# Substitutions in a nanobody against a Paenibacillus flagellar protein

A surface that mixes hydrocarbon side chains, positive charges and exposed backbone poses a chemical problem: a binder must shield the nonpolar parts from water without stranding the polar ones. The target here, a flagellar protein from Paenibacillus, presented such a site, built from helices and adjoining loops.

Target sequence: MTLCNCERCGQLFITKFEKRCKACSQLQLNESHKVKDFVRNHPHATLIEVYHQTGVSLKTIKELMRA

Starting nanobody: AVQLQASGGGFVQPGGSLRLSCAASGFTFSSYNMGWFRQAPGKEREFVSAINAVLGLTYYADSVKGRFTISRDNSKNTVYLQMNSLRAEDTATYYCARRKEDATDVFPREPDYDVWGQGTQVTVSS

A model of the two together, with the target as the first chain:
Amino acid sequence: MTLCNCERCGQLFITKFEKRCKACSQLQLNESHKVKDFVRNHPHATLIEVYHQTGVSLKTIKELMRA
Amino acid sequence: AVQLQASGGGFVQPGGSLRLSCAASGFTFSSYNMGWFRQAPGKEREFVSAINAVLGLTYYADSVKGRFTISRDNSKNTVYLQMNSLRAEDTATYYCARRKEDATDVFPREPDYDVWGQGTQVTVSS
């Protein structure tokens, strides 16, 4: 186990292998659900539309969509 | 070398089924969105189906919805296309492709794909 910085918020936390602290991991799960649900119902949406409708940042949307 | 190898094509009667496979090598398969396209003689290549790497979302051309199913197996570095209720108009060479990481649209577009397999022939004839 080592002391690591969360890749999203920068907070120090103790981990074997996680890249994100618990809070940021939960946030990413919530963001993933929002984006997935929106895109499932609106497959022709632009990234900007996904951003406006979900409130998830463009950076996170691009990571989730690999765009 | 980055490679995609499509297989599983063949000759089938209308109403039949085929399962295409596309084996990937030379890149981190689990990180890339993948797609299937097809081209009939004398026609432009057209989108068939795509699958998102992270979210697992699937996309289909209207002409194949309800008949074709895309899936992936990251442990085998392989994407599949299950084709049911085949019709004569499904006759084409089917190509698998890897989507560029910097694609800007949610819905898959052919110019977003940078690596292409050699294709596998599907022939549906009565």

All structures and binding outcomes below were computed, not measured. Each design was compared with its parent, the best design up to that point. Residues are numbered sequentially along each chain, rather than by an antibody convention.

## N52F and Y113G

Together, N52F and Y113G left the nanobody a much weaker predicted binder. Its Asn52, in CDR2, had only grazed target Leu64 and Met65, while its Tyr113, in CDR3, had made no consistent contact. The variant could not be placed reliably on the target. The phenyl ring may have crowded the interface, or glycine may have loosened CDR3. The starting design remained the parent.

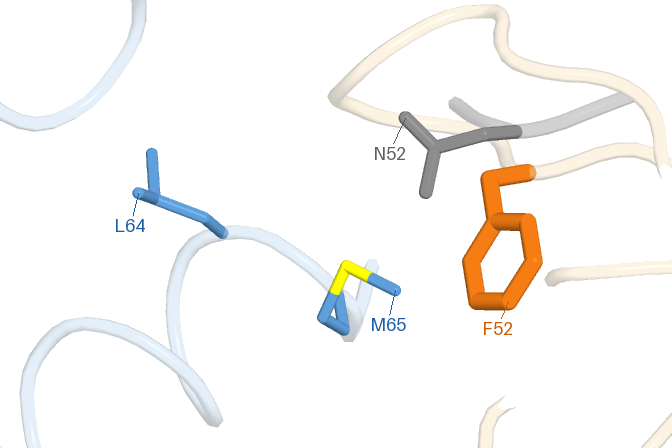
N52F beside target Leu64 and Met65, with the old side chain gray, the new one orange and target residues blue. Throughout, dashed lines are the polar contacts of just the one model drawn; the discussion ignores those that don't recur across predictions.

## L55V

The thing to know about L55V is that it greatly weakened the predicted interaction. In CDR2, Leu55 had rested against target Ser32, Lys36 and Leu64, with its backbone hydrogen-bonded to that lysine. No convincing complex emerged with valine, which is shorter, branches nearer the backbone and probably could not fill the same space.

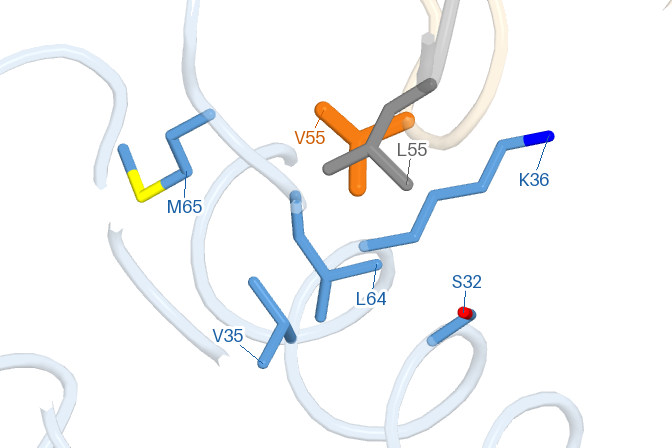
L55V with target Ser32, Val35, Lys36, Leu64 and Met65.

## Y59R

Evaluating Y59R suggested far poorer binding. The ring of CDR2 Tyr59 had lain against target Pro43, whereas the arginine variant had no dependable orientation. A flexible cation was plausibly a poor replacement for an aromatic face beside proline.

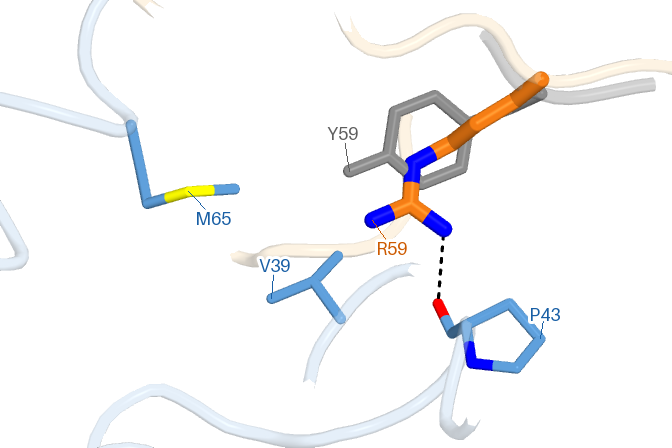
Y59R with target Val39, Pro43 and Met65.

## L55Q

In the model, L55Q seemed to hurt binding severely, and the complex became uncertain. Glutamine has the reach that valine lacks, but would bring a polar amide toward target Leu64. Taken together, the two substitutions implied that binder position 55 needed both leucine's shape and its nonpolar character.

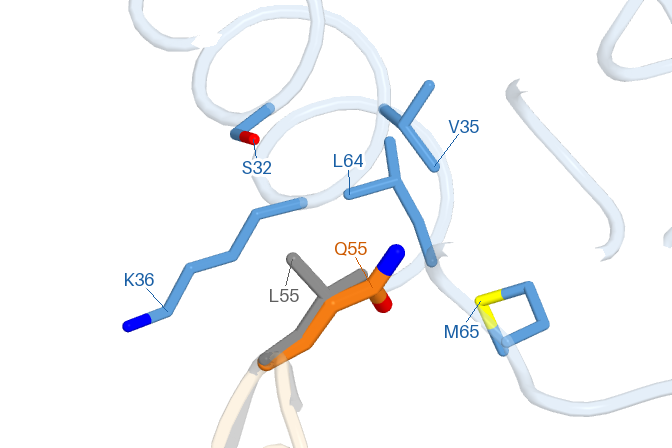
L55Q laid onto the parent's pose, with target Ser32, Val35, Lys36, Leu64 and Met65.

## N33D and E110D

Combining N33D with E110D made for a much weaker predicted binder, with no trustworthy placement. In CDR1, Asn33 had hydrogen-bonded to the backbone of target Met65, while CDR3 Glu110 had lacked a steady partner. Aspartate cannot donate a hydrogen bond to a carbonyl as asparagine can, making N33D the likelier cause, although it was not tested alone.

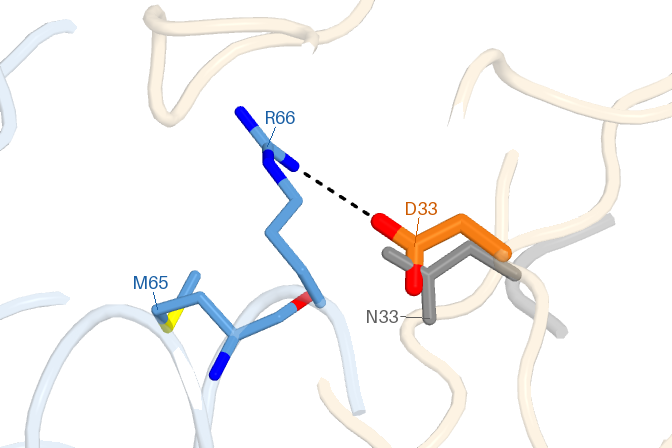
N33D with target Met65 and Arg66.

## D102T

The main point about D102T is that it left the predicted interaction about the same. CDR3 Asp102 had brushed target Arg66 and Ala67, and threonine made no lasting contact. The backbone hydrogen bond from binder Ser31 to target Arg66 also disappeared, apparently at little cost. The substitution was not kept.

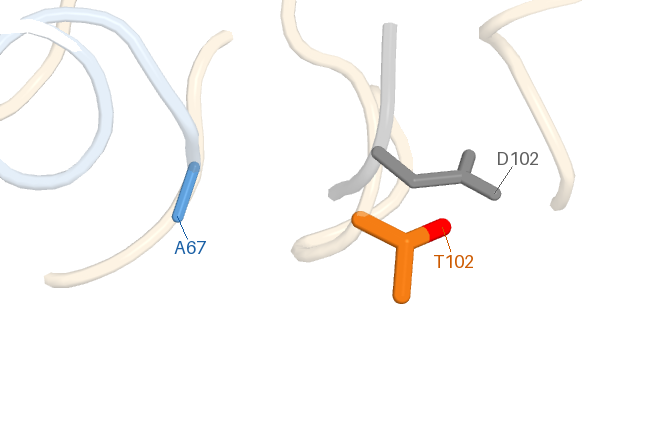
D102T beside target Ala67.

## A103S

Assessment of A103S suggested essentially unchanged binding. At this CDR3 position, alanine and serine both only just reached target Ala67, so the added hydroxyl seemed to find nothing useful to do. The starting design was still the parent.

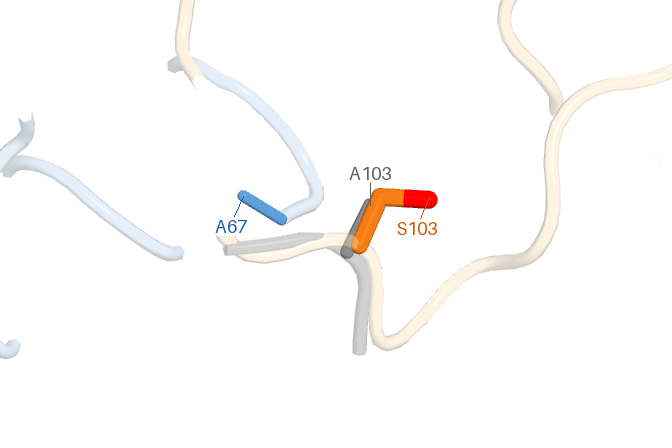
A103S beside target Ala67.

## S31R and E101P

S31R with E101P appeared to help predicted binding, and this design became the parent. In CDR1, Arg31 kept serine's backbone hydrogen bond to target Arg66, despite bringing like charges together. In CDR3, Pro101 lay lightly against target Arg66 and Ala67, as glutamate had.

The gains lay elsewhere: binder Thr104 and Val106 formed backbone-to-backbone hydrogen bonds with target Leu47 and Ala45, respectively. Meanwhile, binder Leu57 lost its packing against target Arg40, as did binder Tyr59 against target Pro43. Proline may have stiffened CDR3 in a shape suited to backbone pairing, but neither substitution could be credited separately.

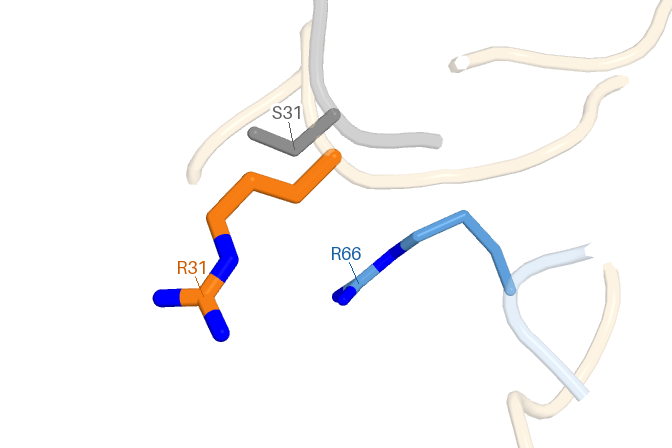
S31R beside target Arg66.

## V54W and F107H

V54W and F107H together left a far weaker predicted binder that found no well-defined position. CDR2 Val54 had nestled against target Leu64 and Arg66. CDR3 Phe107 had covered target Pro43 and His44, pairing its backbone with that proline's. Tryptophan may have been too bulky at the first position, or histidine too polar at the second.

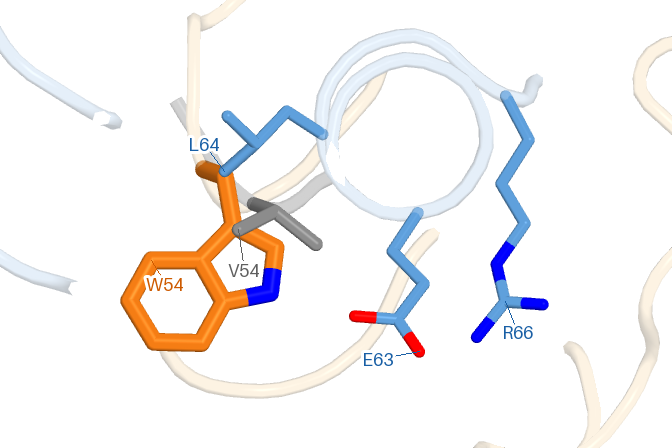
V54W with target Glu63, Leu64 and Arg66.

## F107W

What mattered about F107W was that it strengthened the predicted interaction, so it was carried forward. Binder Trp107 retained phenylalanine's backbone hydrogen bond with target Pro43 and its packing against target Pro43 and His44. The unchanged contacts did not explain the gain, though the broader indole may have covered the same patch more fully.

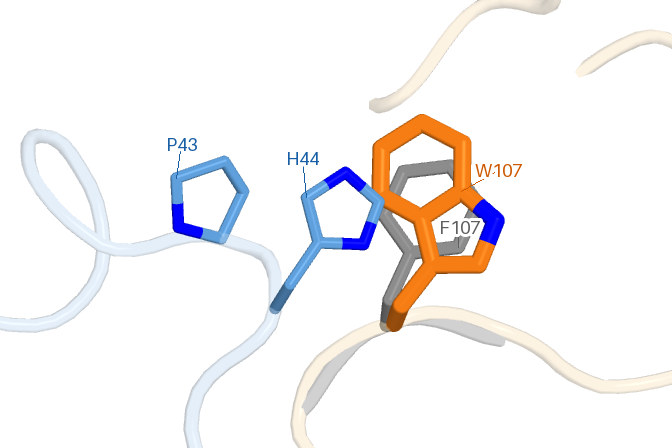
F107W with target Pro43 and His44.

## D105G and W107F

Evaluating D105G with W107F pointed to much poorer predicted binding. CDR3 Asp105 had skimmed target Ala45, Thr46 and Leu47, whereas glycine made no regular contact. Binder Phe107 still lay on target Pro43 and His44, but without the backbone bond, and the bond between binder Thr104 and target Leu47 also vanished. New packing by binder Leu57 and Tyr59 did not compensate. Reversing F107W presumably explained part of the loss, and glycine's flexibility may have added to it.

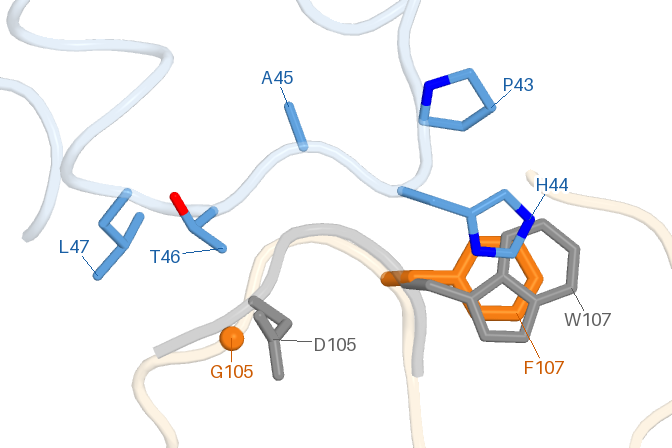
W107F and D105G with target Pro43, His44, Ala45, Thr46 and Leu47.

## A103Y

A103Y looked helpful to modelled binding and joined the parent. Binder Ala103 had by now only a glancing contact with target Leu47. Tyrosine lay against target Met65 and Ala67 and hydrogen-bonded to the methionine's backbone. Its ring probably supplied both surface and a reach that serine had lacked in the earlier parent. Binder Tyr59 also settled against target Val39, while binder Pro101 eased away from target Arg66.

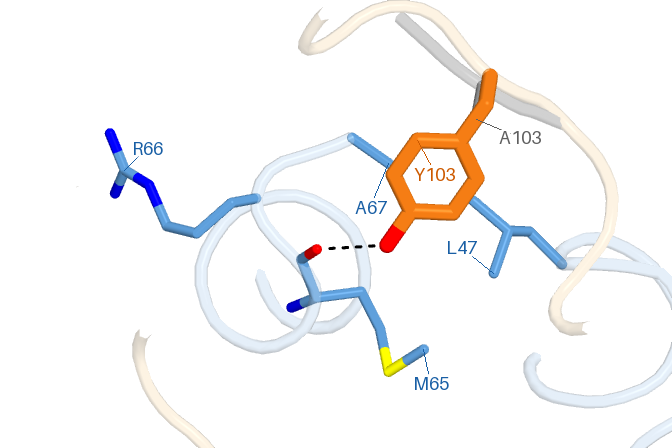
A103Y with target Leu47, Met65, Arg66 and Ala67.

## N33Y

N33Y produced a much weaker predicted binder, without a credible binding geometry. It removed the small amide that had bonded to the backbone of target Met65. Tyrosine can donate a hydrogen bond, unlike the aspartate tried earlier, but was probably too large to do so from this position.

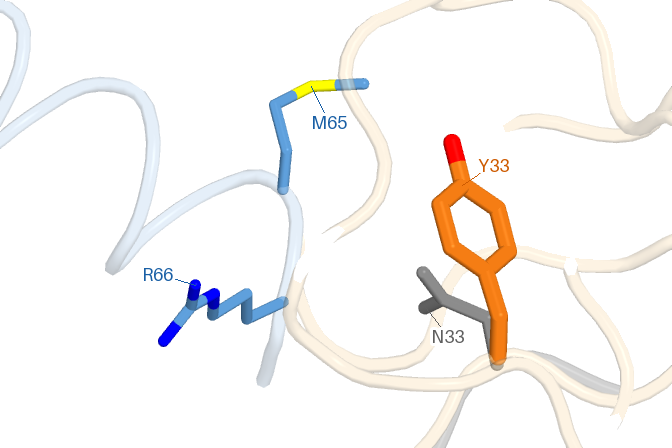
N33Y with target Met65 and Arg66.

## L57E

The key result for L57E was a sharply weakened predicted interaction. CDR2 Leu57 had fitted against target Lys36, Val39 and Arg40. Glutamate exchanged that packing for a salt bridge to the arginine, and binder Tyr59 lost its hold on target Val39. Lysine and arginine have hydrocarbon stems, and covering these and the valine was apparently worth more than pairing charges.

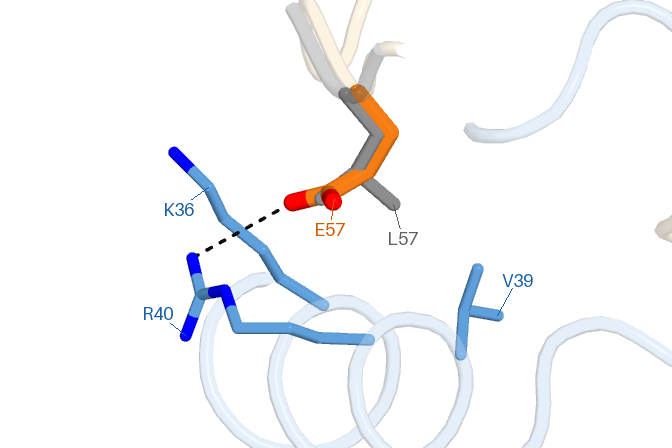
L57E with target Lys36, Val39 and Arg40.

## R31W and L57H

Calculations on R31W with L57H suggested far poorer binding and yielded no reliable complex. Binder Arg31 had bonded through its backbone to target Arg66, while binder Leu57 had covered target Lys36, Val39 and Arg40. A polar histidine disrupting that packing would agree with L57E, but the tryptophan could also have contributed.

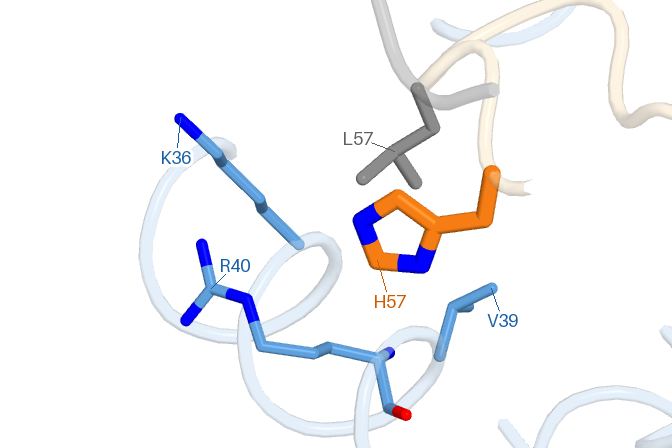
L57H with target Lys36, Val39 and Arg40.

## V106P

V106P seemed to damage predicted binding badly, leaving the nanobody's placement unresolved. CDR3 Val106 had sat among target Val39, Pro43, Ala45 and Met65, pairing its backbone with the alanine's. Proline has no backbone NH to donate and restricts the chain, so it probably disturbed both pairing and packing.

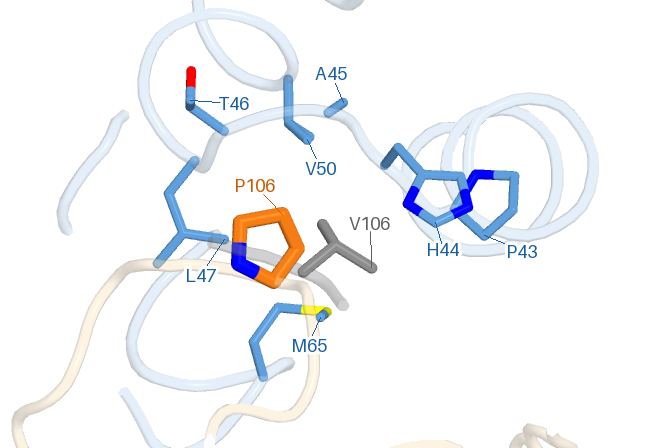
V106P laid onto the parent's pose, with target Pro43 through Leu47, Val50 and Met65.

## R31Q

R31Q left the nanobody an about equally good predicted binder and was not retained. Glutamine removed the like charge near target Arg66, but the backbone hydrogen bond gave way to a faint contact. Binder Leu55 gained packing against target Met65. These changes may have offset one another, or each may have mattered little.

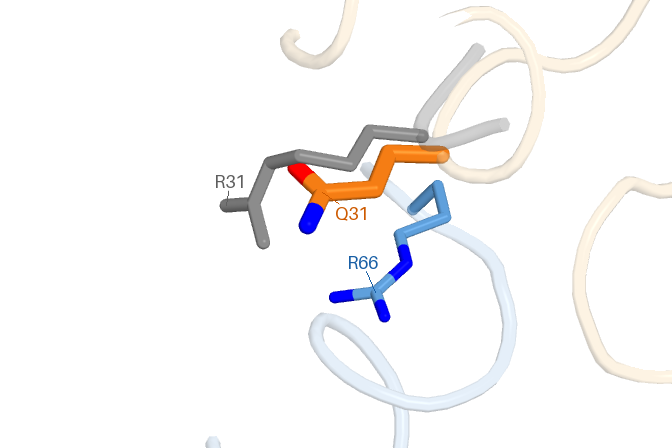
R31Q beside target Arg66.

## L55E and P101W

The finding for L55E with P101W was a greatly weakened predicted interaction, with no secure arrangement of the complex. Binder Leu55 had leaned on target Leu64 and bonded through its backbone to target Lys36, while binder Pro101 had scarcely met target Arg66 and Ala67. A charge in place of leucine was likely costly, and losing proline may also have reshaped CDR3.

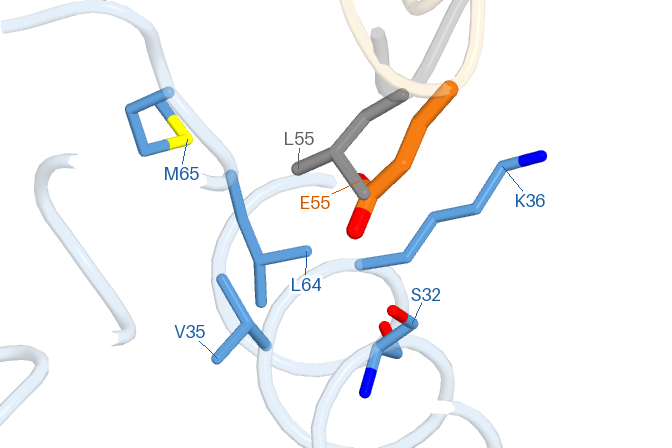
L55E laid onto the parent's pose, with target Ser32, Val35, Lys36, Leu64 and Met65.

## Y103K

Modelling Y103K suggested much poorer binding. Lysine merely brushed target Met65 and Arg66, forfeiting tyrosine's packing and hydrogen bond. Binder Arg31 and Val54 lost their interactions with target Arg66, while binder Thr104 came against target Lys62 and Arg66, and binder Leu55 against target Ser32. Removing the ring and adding a cation near arginine plausibly shifted the interface. The parent was retained.

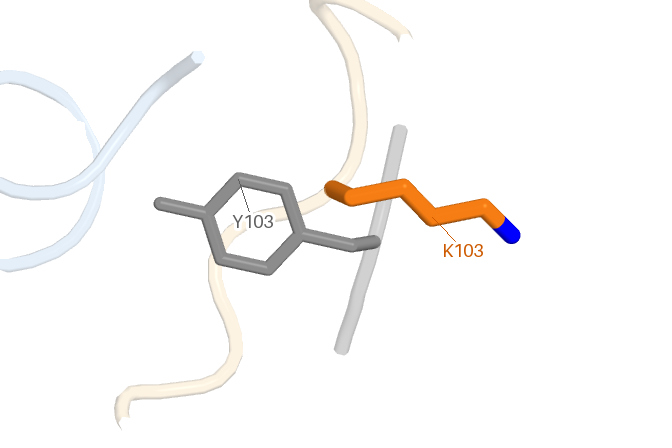
Y103K, with the parent binder laid onto the new pose.

## The final design: S31R, E101P, A103Y and F107W

The best design was the one completed by A103Y. It was predicted to bind far better than the starting nanobody, although its interface was modelled with only moderate confidence.

Final sequence: AVQLQASGGGFVQPGGSLRLSCAASGFTFSRYNMGWFRQAPGKEREFVSAINAVLGLTYYADSVKGRFTISRDNSKNTVYLQMNSLRAEDTATYYCARRKPDYTDVWPREPDYDVWGQGTQVTVSS

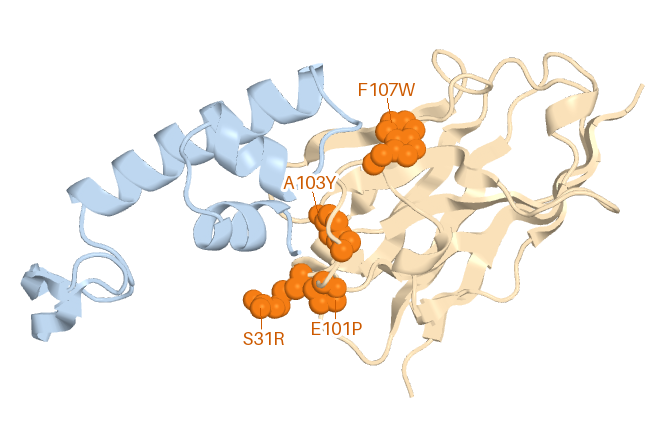
The final complex, with the target pale blue, the binder pale orange and side chains that differ from the start as orange spheres.

## What this target wants from a binder

The predictions favored nonpolar packing combined with hydrogen bonds to the target's backbone. In CDR2, they preferred Leu55 against target Leu64, Leu57 across target Lys36, Val39 and Arg40, and aromatic Tyr59 alongside. Binder Val54 also packed there, though it was never changed alone. In CDR1, they favored the small neutral donor Asn33 at the backbone of target Met65, while binder position 31 accepted either arginine or glutamine.

In CDR3, the predictions favored large aromatics: Tyr103 against target Met65 and Ala67, and Trp107 against target Pro43 and His44. Between them, binder Thr104 and Val106 paired with the target's backbone, an arrangement that arrived with S31R and E101P together.

The changes predicted to be worth avoiding were shortening binder Leu55, making either CDR2 leucine polar, replacing Tyr59 or Tyr103 with a cation, putting a large ring at position 33, and placing proline at position 106. Even beside the target's positive charges, a modelled salt bridge did not repay the loss of a well-fitted leucine.